User: A proline sits beside a glutamate in a surface loop of the target, an acetyltransferase from Actinomycetes. A 79-residue helical minibinder is modelled against that loop and the neighbouring helices.

Target sequence: MDIRLATKADQERLYEICVLTGDSGKDATGIFEQPDLLGDIWVGPYLHLSPEHCFVVQNQTGQALGYCIATLDTTSFETVAGATWWPEKQLSYTKPDEAQKENWSRDERLTHLIHNPLQSPSEFLEDFPSHAHINLVAEMQGKGWGKKLMTTMEDSLRSAGSVGVHLILSSKNLDALAFYQAIGYHVIFERDGQIGVAKKL

Starting binder: KERRFEQAGAYERYLDAVEKRYPGLEDFARRVRNTLEQGARRYERARRAGDDGDDPELDRLERELLRNLKALIRAVRDR

Modelled complex:
């Protein structure tokens, strides 16, 4: 087992890991009909726009078993993604009917996010300009690899001049919250079913 | 009318980060900056004049910005 930079060749595998952890930290296999939907929201933009801060833990055959993907400057990332990534994906995914919001499928709730991309709350970006996502397959959890991935990402961001990093997670994902707090992250907000955690670098 | 050039500073910070990380991409970054500077200047002139109407040259500059930005991002991925 070792940690390396992600490459574009990892995209399919990282999309798969995203699904395996995509139901508030639990396996989302079979929940979504569109196979790339989760990855197009939470993986692809980072691999394409911010590859220098994307890392994988791999086995002896080079297969990724977990990832930590990040970007240095959230505002610049969101601006560039809004100019390049999101318009392209909006052509691939049908905008759901807003009048039917109460009846949206799980897929439609995510295609809505394709058409209305999430943004980090601006009041935290001075102190925590970077942000990240981390996921490991179940067999890799509880073995210290999550901490090693986070440390690698943090060192990469710190070396690039970041003063802080935040992550946003589902409030239902209590295991992830406990993990972040154990490695020195603190809650900076909780609302609308989401928890933001952050750490100075 | 919303314009991408309002966010010129965010594009510039992205370009700075890319150039610092990836030596050899200076020509790609310069093309994006040149378009960004032209668009930001024209946008500011229109804004100061209170002109919020159609501007075909800003439309052209936005298309050029996106084309050059996509070329840079592709070059970054291929490194």
């Amino acid at each position: 087992m070792d940690i390396r930079l992600a490459t574009k060749a990892d995209q399919e595998r990282l999309y798969e890991i995203c699904v395996l952890t995509g139901d508030s930290g639990k396996d989302a296999t079979g929940i979504f009909e569109q196979p790339d939907l989760l990855g197009d929201i939470w993986v692809g933009p980072y691999l394409h726009l911010s590859p220098e801060h994307c890392f994988v833990v791999q086995n002896q055959t080079g297969q990724a078993l977990g990832y930590c993907i990040a970007t240095l400057d959230t505002t610049s990332f969101e601006t560039v993604a809004g100019a390049t990534w999101w318009p392209e994906k909006q052509l691939s995914y049908t905008k759901p009917d807003e009048a039917q919001k109460e009846n949206w499928s799980r897929d439609e709730r995510l295609t809505h996010l394709i058409h209305n991309p999430l943004q980090s709350p601006s009041e935290f970006l001075e102190d925590f300009p970077s942000h990240a996502h981390i996921n490991l397959v179940a067999e890799m959890q509880g073995k210290g690899w999550g901490k090693k991935l986070m440390t690698t990402m943090e060192d990469s961001l710190r070396s690039a001049g970041s003063v802080g990093v935040h992550l946003i997670l589902s409030s239902k994902n209590l295991d992830a919250l406990a993990f972040y707090q154990a490695i020195g992250y603190h809650v900076i907000f909780e609302r609308d079913g989401q928890i933001g955690v952050a750490k100075k670098l | 009318k919303e314009r991408r050039f309002e966010q010129a500073g965010a594009y510039e910070r992205y370009l700075d980060a890319v150039e610092k990380r990836y030596p050899g991409l200076e020509d790609f970054a310069r093309r994006v900056r040149n378009t960004l500077e032209q668009g930001a200047r024209r946008y500011e002139r229109a804004r100061r004049a209170g002109d919020d109407g159609d501007d075909p040259e800003l439309d052209r500059l936005e298309r050029e910005l996106l084309r050059n930005l996509k070329a840079l991002i592709r070059a970054v991925r291929d490194r």

What evidence is there for judging substitutions?

Model: All structures and effects here come from computation, with none measured by experiment. Each variant is compared with its parent, the best design up to that point.

User: What does Arg21 to His do in the binder's first helix?

Model: It is predicted to boost binding, so this variant becomes the parent. Arginine and histidine both rest against the target's Glu52, and the contacts leave the gain unexplained. A long, positive side chain is apparently unnecessary beside this glutamate.

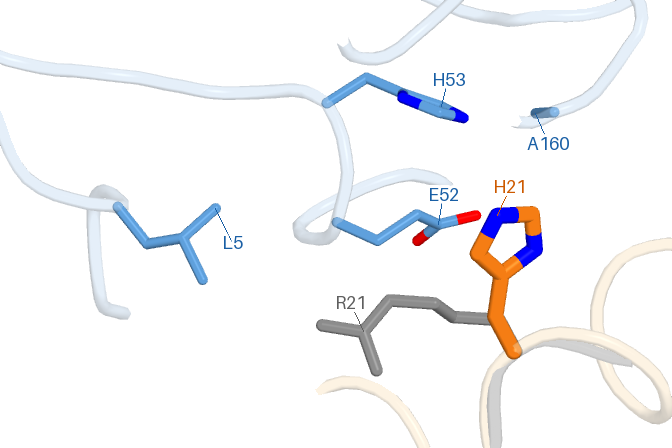
Arg21 to His near target Glu52 and His53, with the old side chain gray, the new one orange and target residues blue. Dashes in these pictures mark polar contacts in a single prediction; some don't hold up in repeat predictions, and the text doesn't count them.

User: What about Tyr14 to Phe, Leu66 to Ser and Leu69 to Phe together?

Model: The combination is predicted to diminish binding sharply, and no reliable pose emerges. In the parent, Tyr14 on the first helix hydrogen-bonds to the target's Leu49 backbone, while the third-helix leucines cover target Val80, Ala83 and Thr84. Phenylalanine lacks tyrosine's hydroxyl and both leucine sites change shape, so no single cause can be assigned.

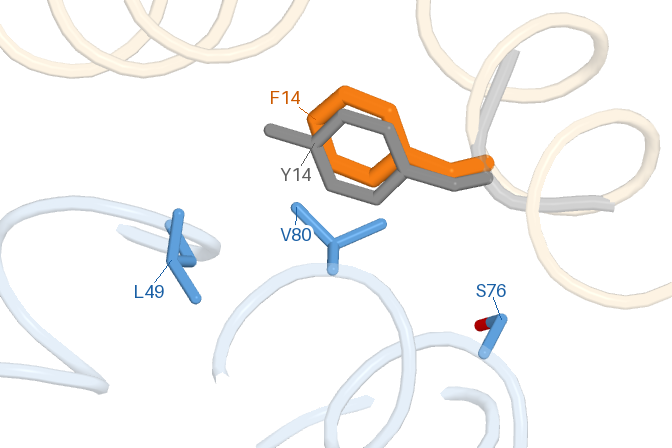
Tyr14 to Phe, overlaid on the parent's pose, with target Leu49, Ser76 and Val80.

User: And Leu69 to Trp alone?

Model: This too is predicted to diminish binding greatly. Leucine fits against the target's Val80 and Thr84, whereas the tryptophan variant cannot be placed with confidence. The likely reason is that a broad, rigid ring needs more room than these helices leave between them.

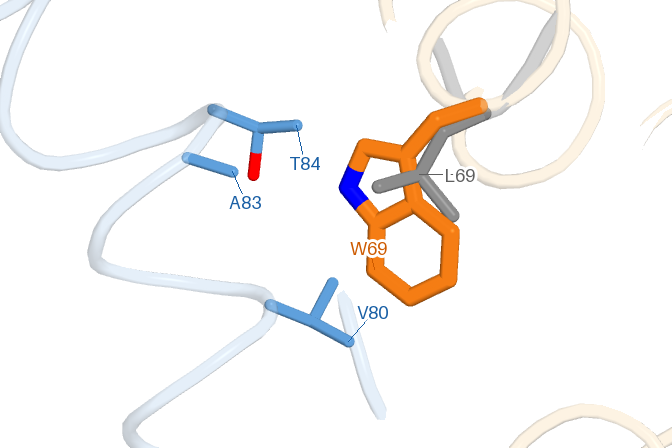
Leu69 to Trp, overlaid on the parent's pose, with target Val80, Ala83 and Thr84.

User: How does Tyr22 to Gly fare, in the loop after the first helix?

Model: Glycine is predicted to diminish binding. Tyrosine lies against the target's Glu52 and hydrogen-bonds to both its side chain and its backbone. Glycine keeps no lasting contact, so the loss plausibly reflects those missing bonds and packing.

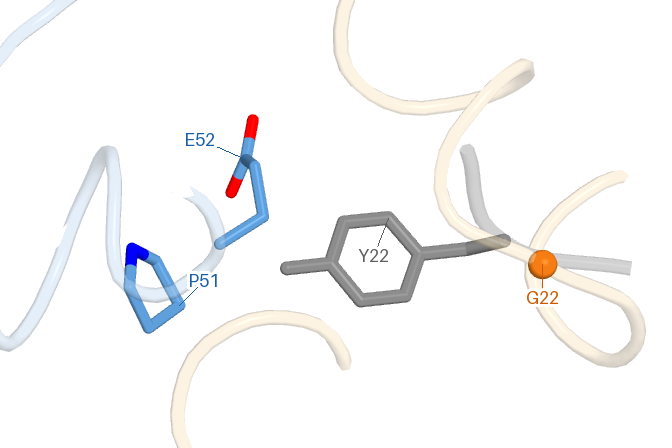
Tyr22 to Gly beside target Pro51 and Glu52.

User: Suppose Ala10 to Arg, Arg13 to Lys and Lys70 to Glu are combined.

Model: They are predicted to diminish binding severely, leaving the pose uncertain. The parent's Ala10 sits close against target Thr75, Ser76 and Thr79, Arg13 forms a salt bridge with target Asp73, and Lys70 touches target Thr84. Arginine may crowd the alanine's place, though the charge reversal at 70 could also matter.

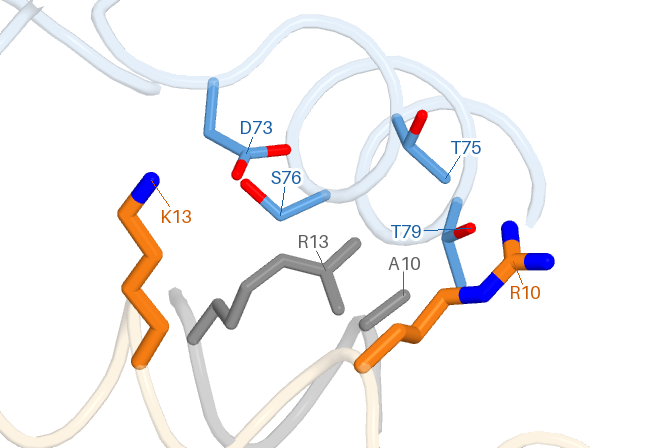
Ala10 to Arg and Arg13 to Lys, overlaid on the parent's pose, with target Asp73, Thr75, Ser76 and Thr79.

User: What happens with Ala10 to Gln, Tyr14 to Met and Ile73 to Trp?

Model: Together they are predicted to diminish binding by a wide margin, with no dependable pose. The parent's Ile73, on the third helix, nestles among target Leu49, Val80 and Thr84. Tryptophan there and glutamine at 10 add bulk at close contacts, while methionine gives up the tyrosine's hydrogen bond. Any of these might be responsible.

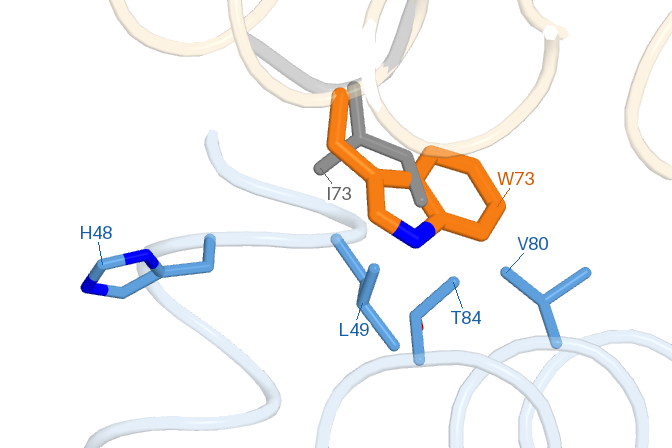
Ile73 to Trp, overlaid on the parent's pose, with target His48, Leu49, Val80 and Thr84.

User: What about Arg4 to Val, near the start of the first helix?

Model: Valine is predicted to diminish binding. Arginine reaches the target's Ala83, but valine makes no consistent contact, and the binder's Leu66 loses touch with that alanine too. This suggests that reach matters here, since an arginine's long hydrocarbon stem can cover a methyl group.

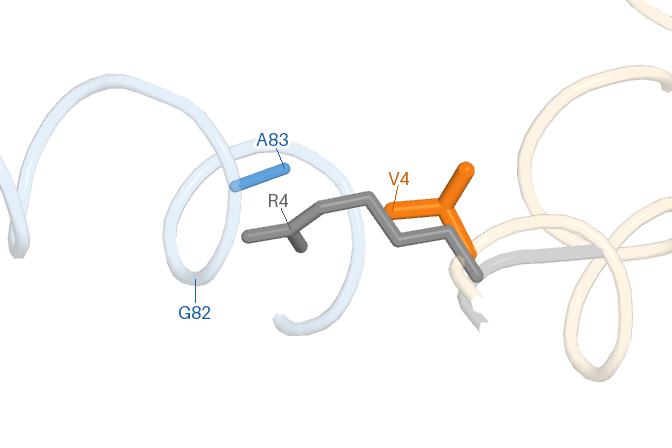
Arg4 to Val near target Gly82 and Ala83.

User: And Arg77 to Trp, near the end of the third helix?

Model: The variant is predicted to boost binding and takes over as parent. Arginine packs against the target's Lys8 and His48, bringing its positive charge close to the lysine's. Tryptophan keeps both contacts and adds target Leu47. Relief of repulsion and a wider nonpolar surface probably both help.

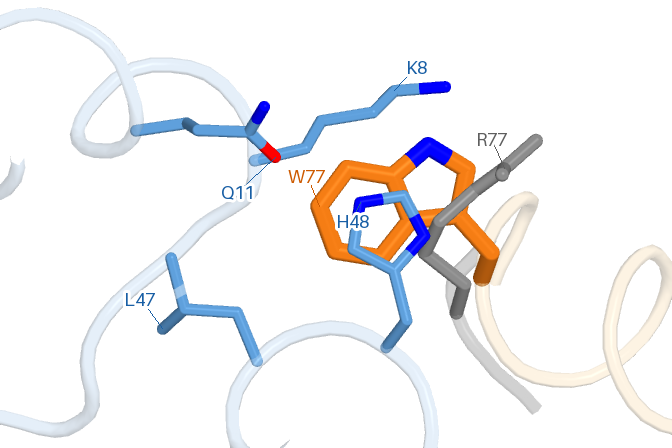
Arg77 to Trp among target Lys8, Gln11, Leu47 and His48.

User: How do Gln7 to Asp, Arg42 to Phe and Val76 to Leu do together?

Model: Predicted binding is essentially unchanged, so the parent stays. Aspartate on the first helix still meets target Thr79, leucine on the third still meets target Pro51, and position 42 on the second stays clear of the interface. The binder's Tyr22 gains contact with Pro51 while its Lys70 leaves target Thr84, changes that may offset each other.

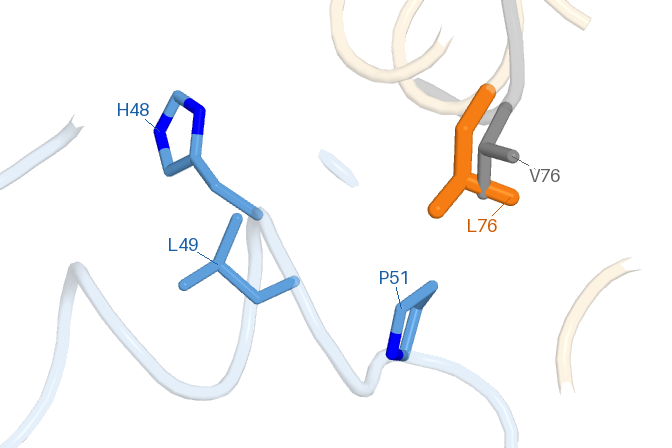
Val76 to Leu beside target His48, Leu49 and Pro51.

User: What if Val76 to Leu comes with Glu26 to Arg and Leu65 to Phe?

Model: This set is predicted to boost binding, and all of it passes into the new parent. Leu76 now reaches target Leu49 as well as Pro51. The binder's Tyr22 and Arg79 also pick up Pro51, and Trp77 adds target Gln11, although some packing on target Asp73, Ala83 and Thr84 slips away.

Neither Arg26 on the second helix nor Phe65 on the third has a stable target contact, but they might adjust how the helices sit. Leucine cannot take the credit alone, especially as it also appears in the preceding, neutral variant.

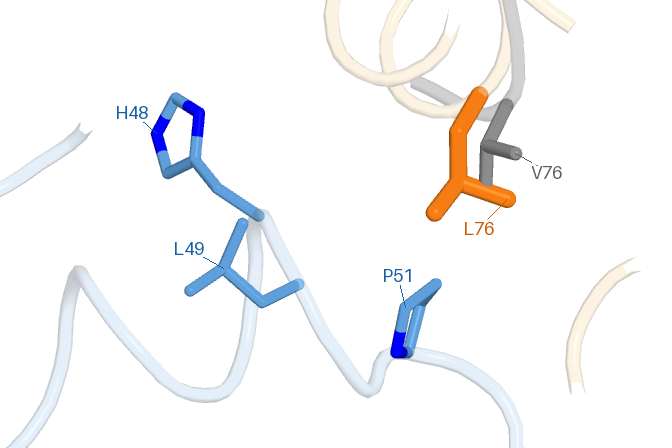
Val76 to Leu with target His48, Leu49 and Pro51.

User: What about Arg13 to Asn, Leu66 to Ile and Trp77 to Gln?

Model: They are predicted to diminish binding steeply, and the pose becomes unreliable. Neutral asparagine cannot keep the salt bridge to target Asp73, and glutamine lacks the ring that spreads over target Lys8, Gln11, Leu47 and His48. The parent's Leu66 only grazes target Ala83, making it a less likely cause, though the effects cannot be separated.

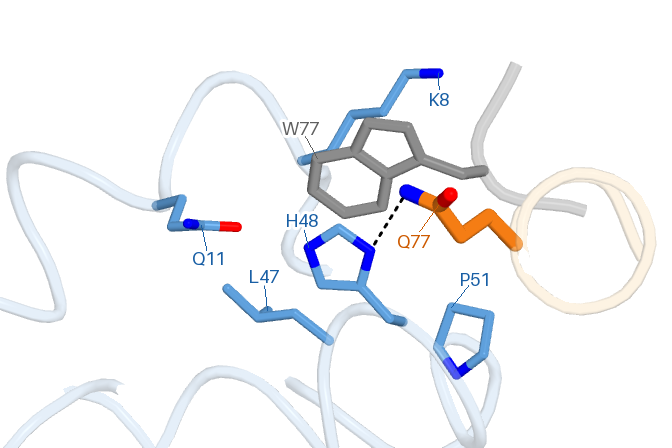
Trp77 to Gln, overlaid on the parent's pose, with target Lys8, Gln11, Leu47 and His48.

User: What does Tyr14 to Met do by itself?

Model: Even alone, it is predicted to diminish binding greatly. Tyrosine packs against target Leu49 and Val80 and hydrogen-bonds to the Leu49 backbone. With methionine, the binder adopts another pose, where this residue meets target Val80 and Ala83. The ring and its hydroxyl seem to fix the binder's position in a way a flexible, nonpolar chain cannot.

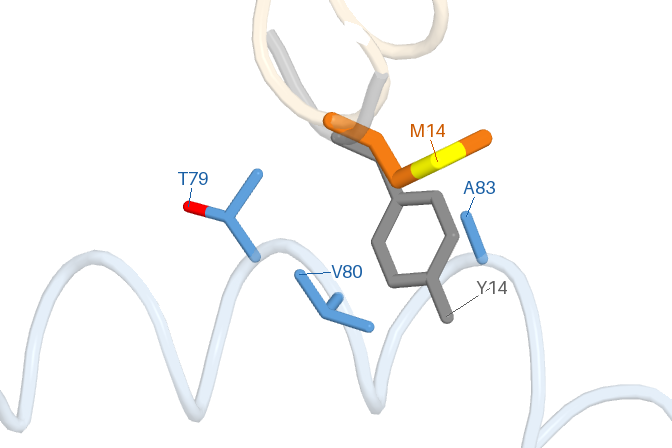
Tyr14 to Met, with the parent superimposed on the variant's pose, near target Thr79, Val80 and Ala83.

User: And Trp77 to Tyr?

Model: Predicted binding holds about level, and the parent keeps tryptophan. Tyrosine retains the packing on target Lys8 and His48, gives up Leu47 and hydrogen-bonds to Gln11. The binder's Tyr22 and Arg79 lose contact with target Pro51. The new bond may compensate, and either uncharged aromatic ring appears to suit this patch.

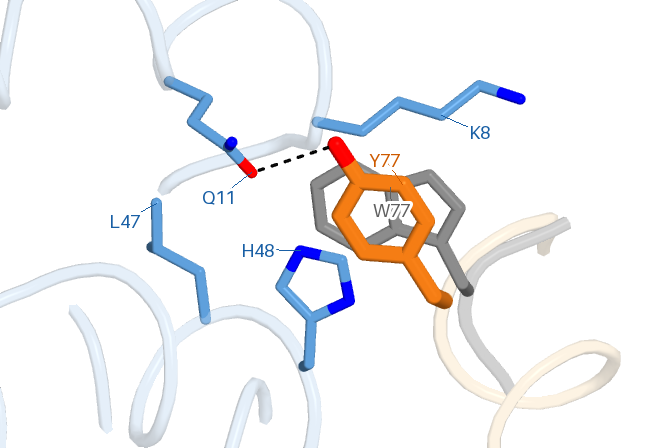
Trp77 to Tyr among target Lys8, Gln11, Leu47 and His48.

User: Does Arg79 to Leu, at the binder's very end, change anything?

Model: It makes little difference to predicted binding and is not carried forward. Arginine touches target Pro51, while leucine finds no regular partner. The binder's Tyr22 also loses Pro51, and its Leu76 loses target Leu49, so these particular contacts appear to contribute little.

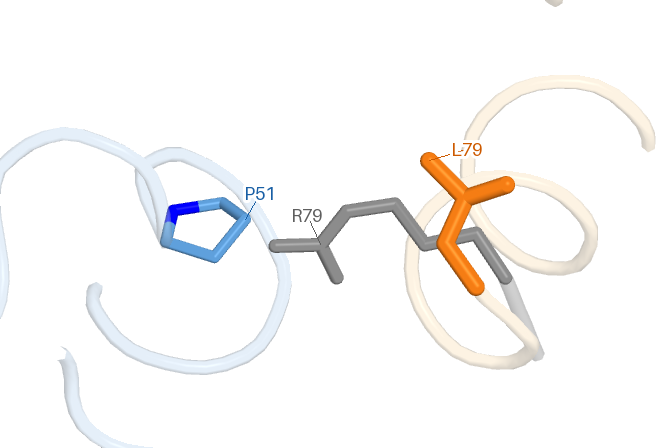
Arg79 to Leu near target Pro51.

User: How about Gln7 to Leu, Arg13 to Lys and Ile73 to Leu?

Model: The prediction is for roughly equal binding, so the parent stands. Leu7 still touches target Thr79, Lys13 preserves the salt bridge to target Asp73 and packs against it, and Leu73 still covers target Leu49 and Thr84. Some packing on target Ser76, Leu49 and Pro51 is lost elsewhere. Keeping the charge at 13 and the size and nonpolar character at 73 probably explains the tolerance.

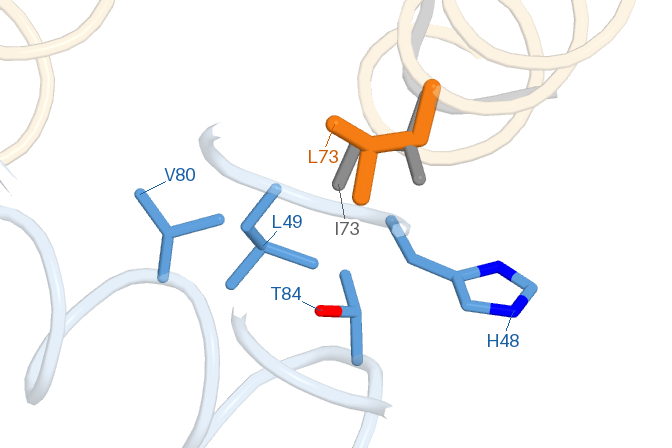
Ile73 to Leu among target His48, Leu49, Val80 and Thr84.

User: What comes of Leu66 to Phe, Ile73 to Ser and Leu76 to Phe?

Model: These are predicted to diminish binding heavily, without a convincing pose. The parent's Ile73 and Leu76 flank target Leu49. Small, polar serine would leave that nonpolar surface poorly covered, while phenylalanine could crowd target Pro51 from position 76 or Ala83 from 66. The share of each is unknown.

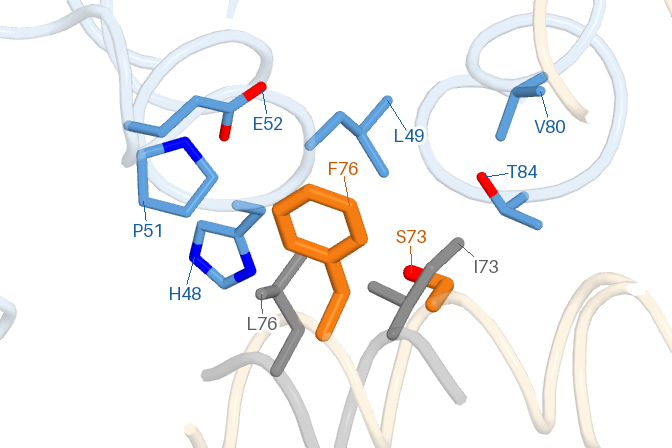
Ile73 to Ser and Leu76 to Phe, overlaid on the parent's pose, with target Leu49, Pro51 and Thr84.

User: And Ala10 to His, Tyr14 to Val and Ala17 to Ile, all on the first helix?

Model: The trio is predicted to diminish binding markedly. The binder shifts, and Val14 lies against target Thr79 and Ala83, without tyrosine's bond to Leu49. His10 only brushes those same residues, whereas alanine packs on target Ser76 and Thr79. Position 17 goes from skimming target Leu72 to meeting Ser76, Thr79 and Val80. Losing tyrosine might suffice to explain the result, but the larger neighbours could contribute.

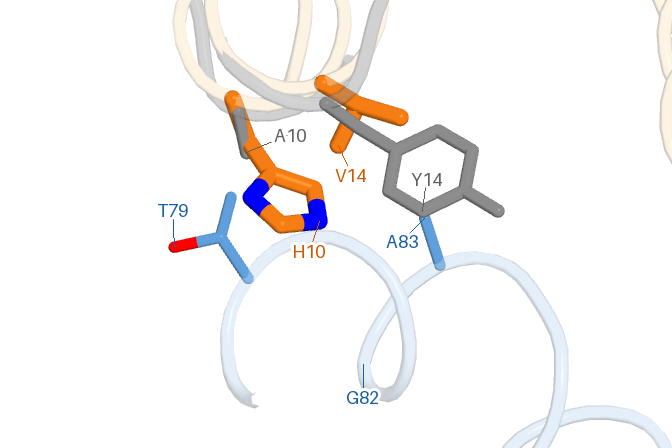
Tyr14 to Val and Ala10 to His, with the parent superimposed on the variant's pose, near target Thr79, Gly82 and Ala83.

User: What about Tyr14 to Arg?

Model: Arginine is predicted to diminish binding substantially. In an altered pose it hydrogen-bonds to the backbone of target Gly82 and packs on Gly82 and Ala83, away from tyrosine's partners Leu49 and Val80. Being able to donate a hydrogen bond seems insufficient without a ring to position the donor.

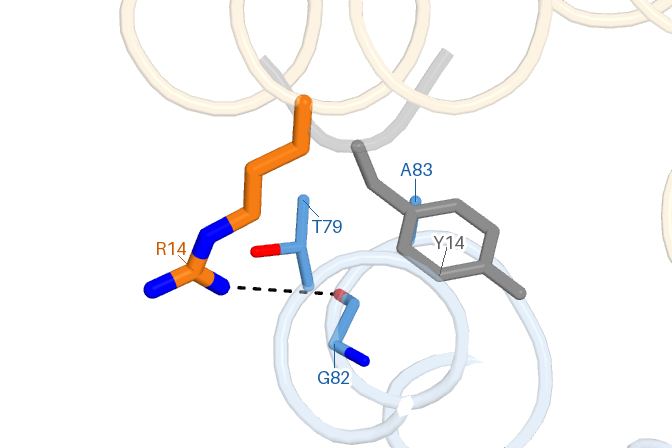
Tyr14 to Arg, with the parent superimposed on the variant's pose, near target Thr79, Gly82 and Ala83.

User: Which design is best overall?

Model: The one carrying Arg21 to His, Glu26 to Arg, Leu65 to Phe, Val76 to Leu and Arg77 to Trp. It is predicted to bind far better than the starting design, with a confidently modelled interface.

Its sequence: KERRFEQAGAYERYLDAVEKHYPGLRDFARRVRNTLEQGARRYERARRAGDDGDDPELDRLEREFLRNLKALIRALWDR

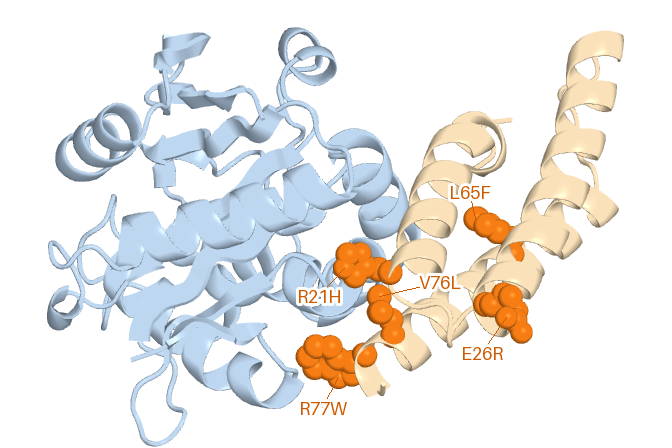
The whole final complex, with the target pale blue, the binder pale orange and side chains that differ from the start as orange spheres.

User: What does this target want from a binder?

Model: The predictions favor tyrosine at binder position 14, bonded to the target's Leu49 backbone, and at 22, bonded to target Glu52, with histidine preferred over arginine at 21. They favor medium-sized aliphatic side chains at 69, 73 and 76 across target Leu49, Pro51, Val80 and Thr84. Position 77 does best with tryptophan or tyrosine beside target Lys8, and the long arginine at 4 beats valine. A small residue at 10 and a positive one at 13, facing target Asp73, also look desirable, though that evidence comes from combined substitutions. Positions 7 and 79 appear forgiving.

The things to avoid are replacing either interface tyrosine at 14 or 22, forcing a large ring into position 69, and setting a positive charge against the target's Lys8.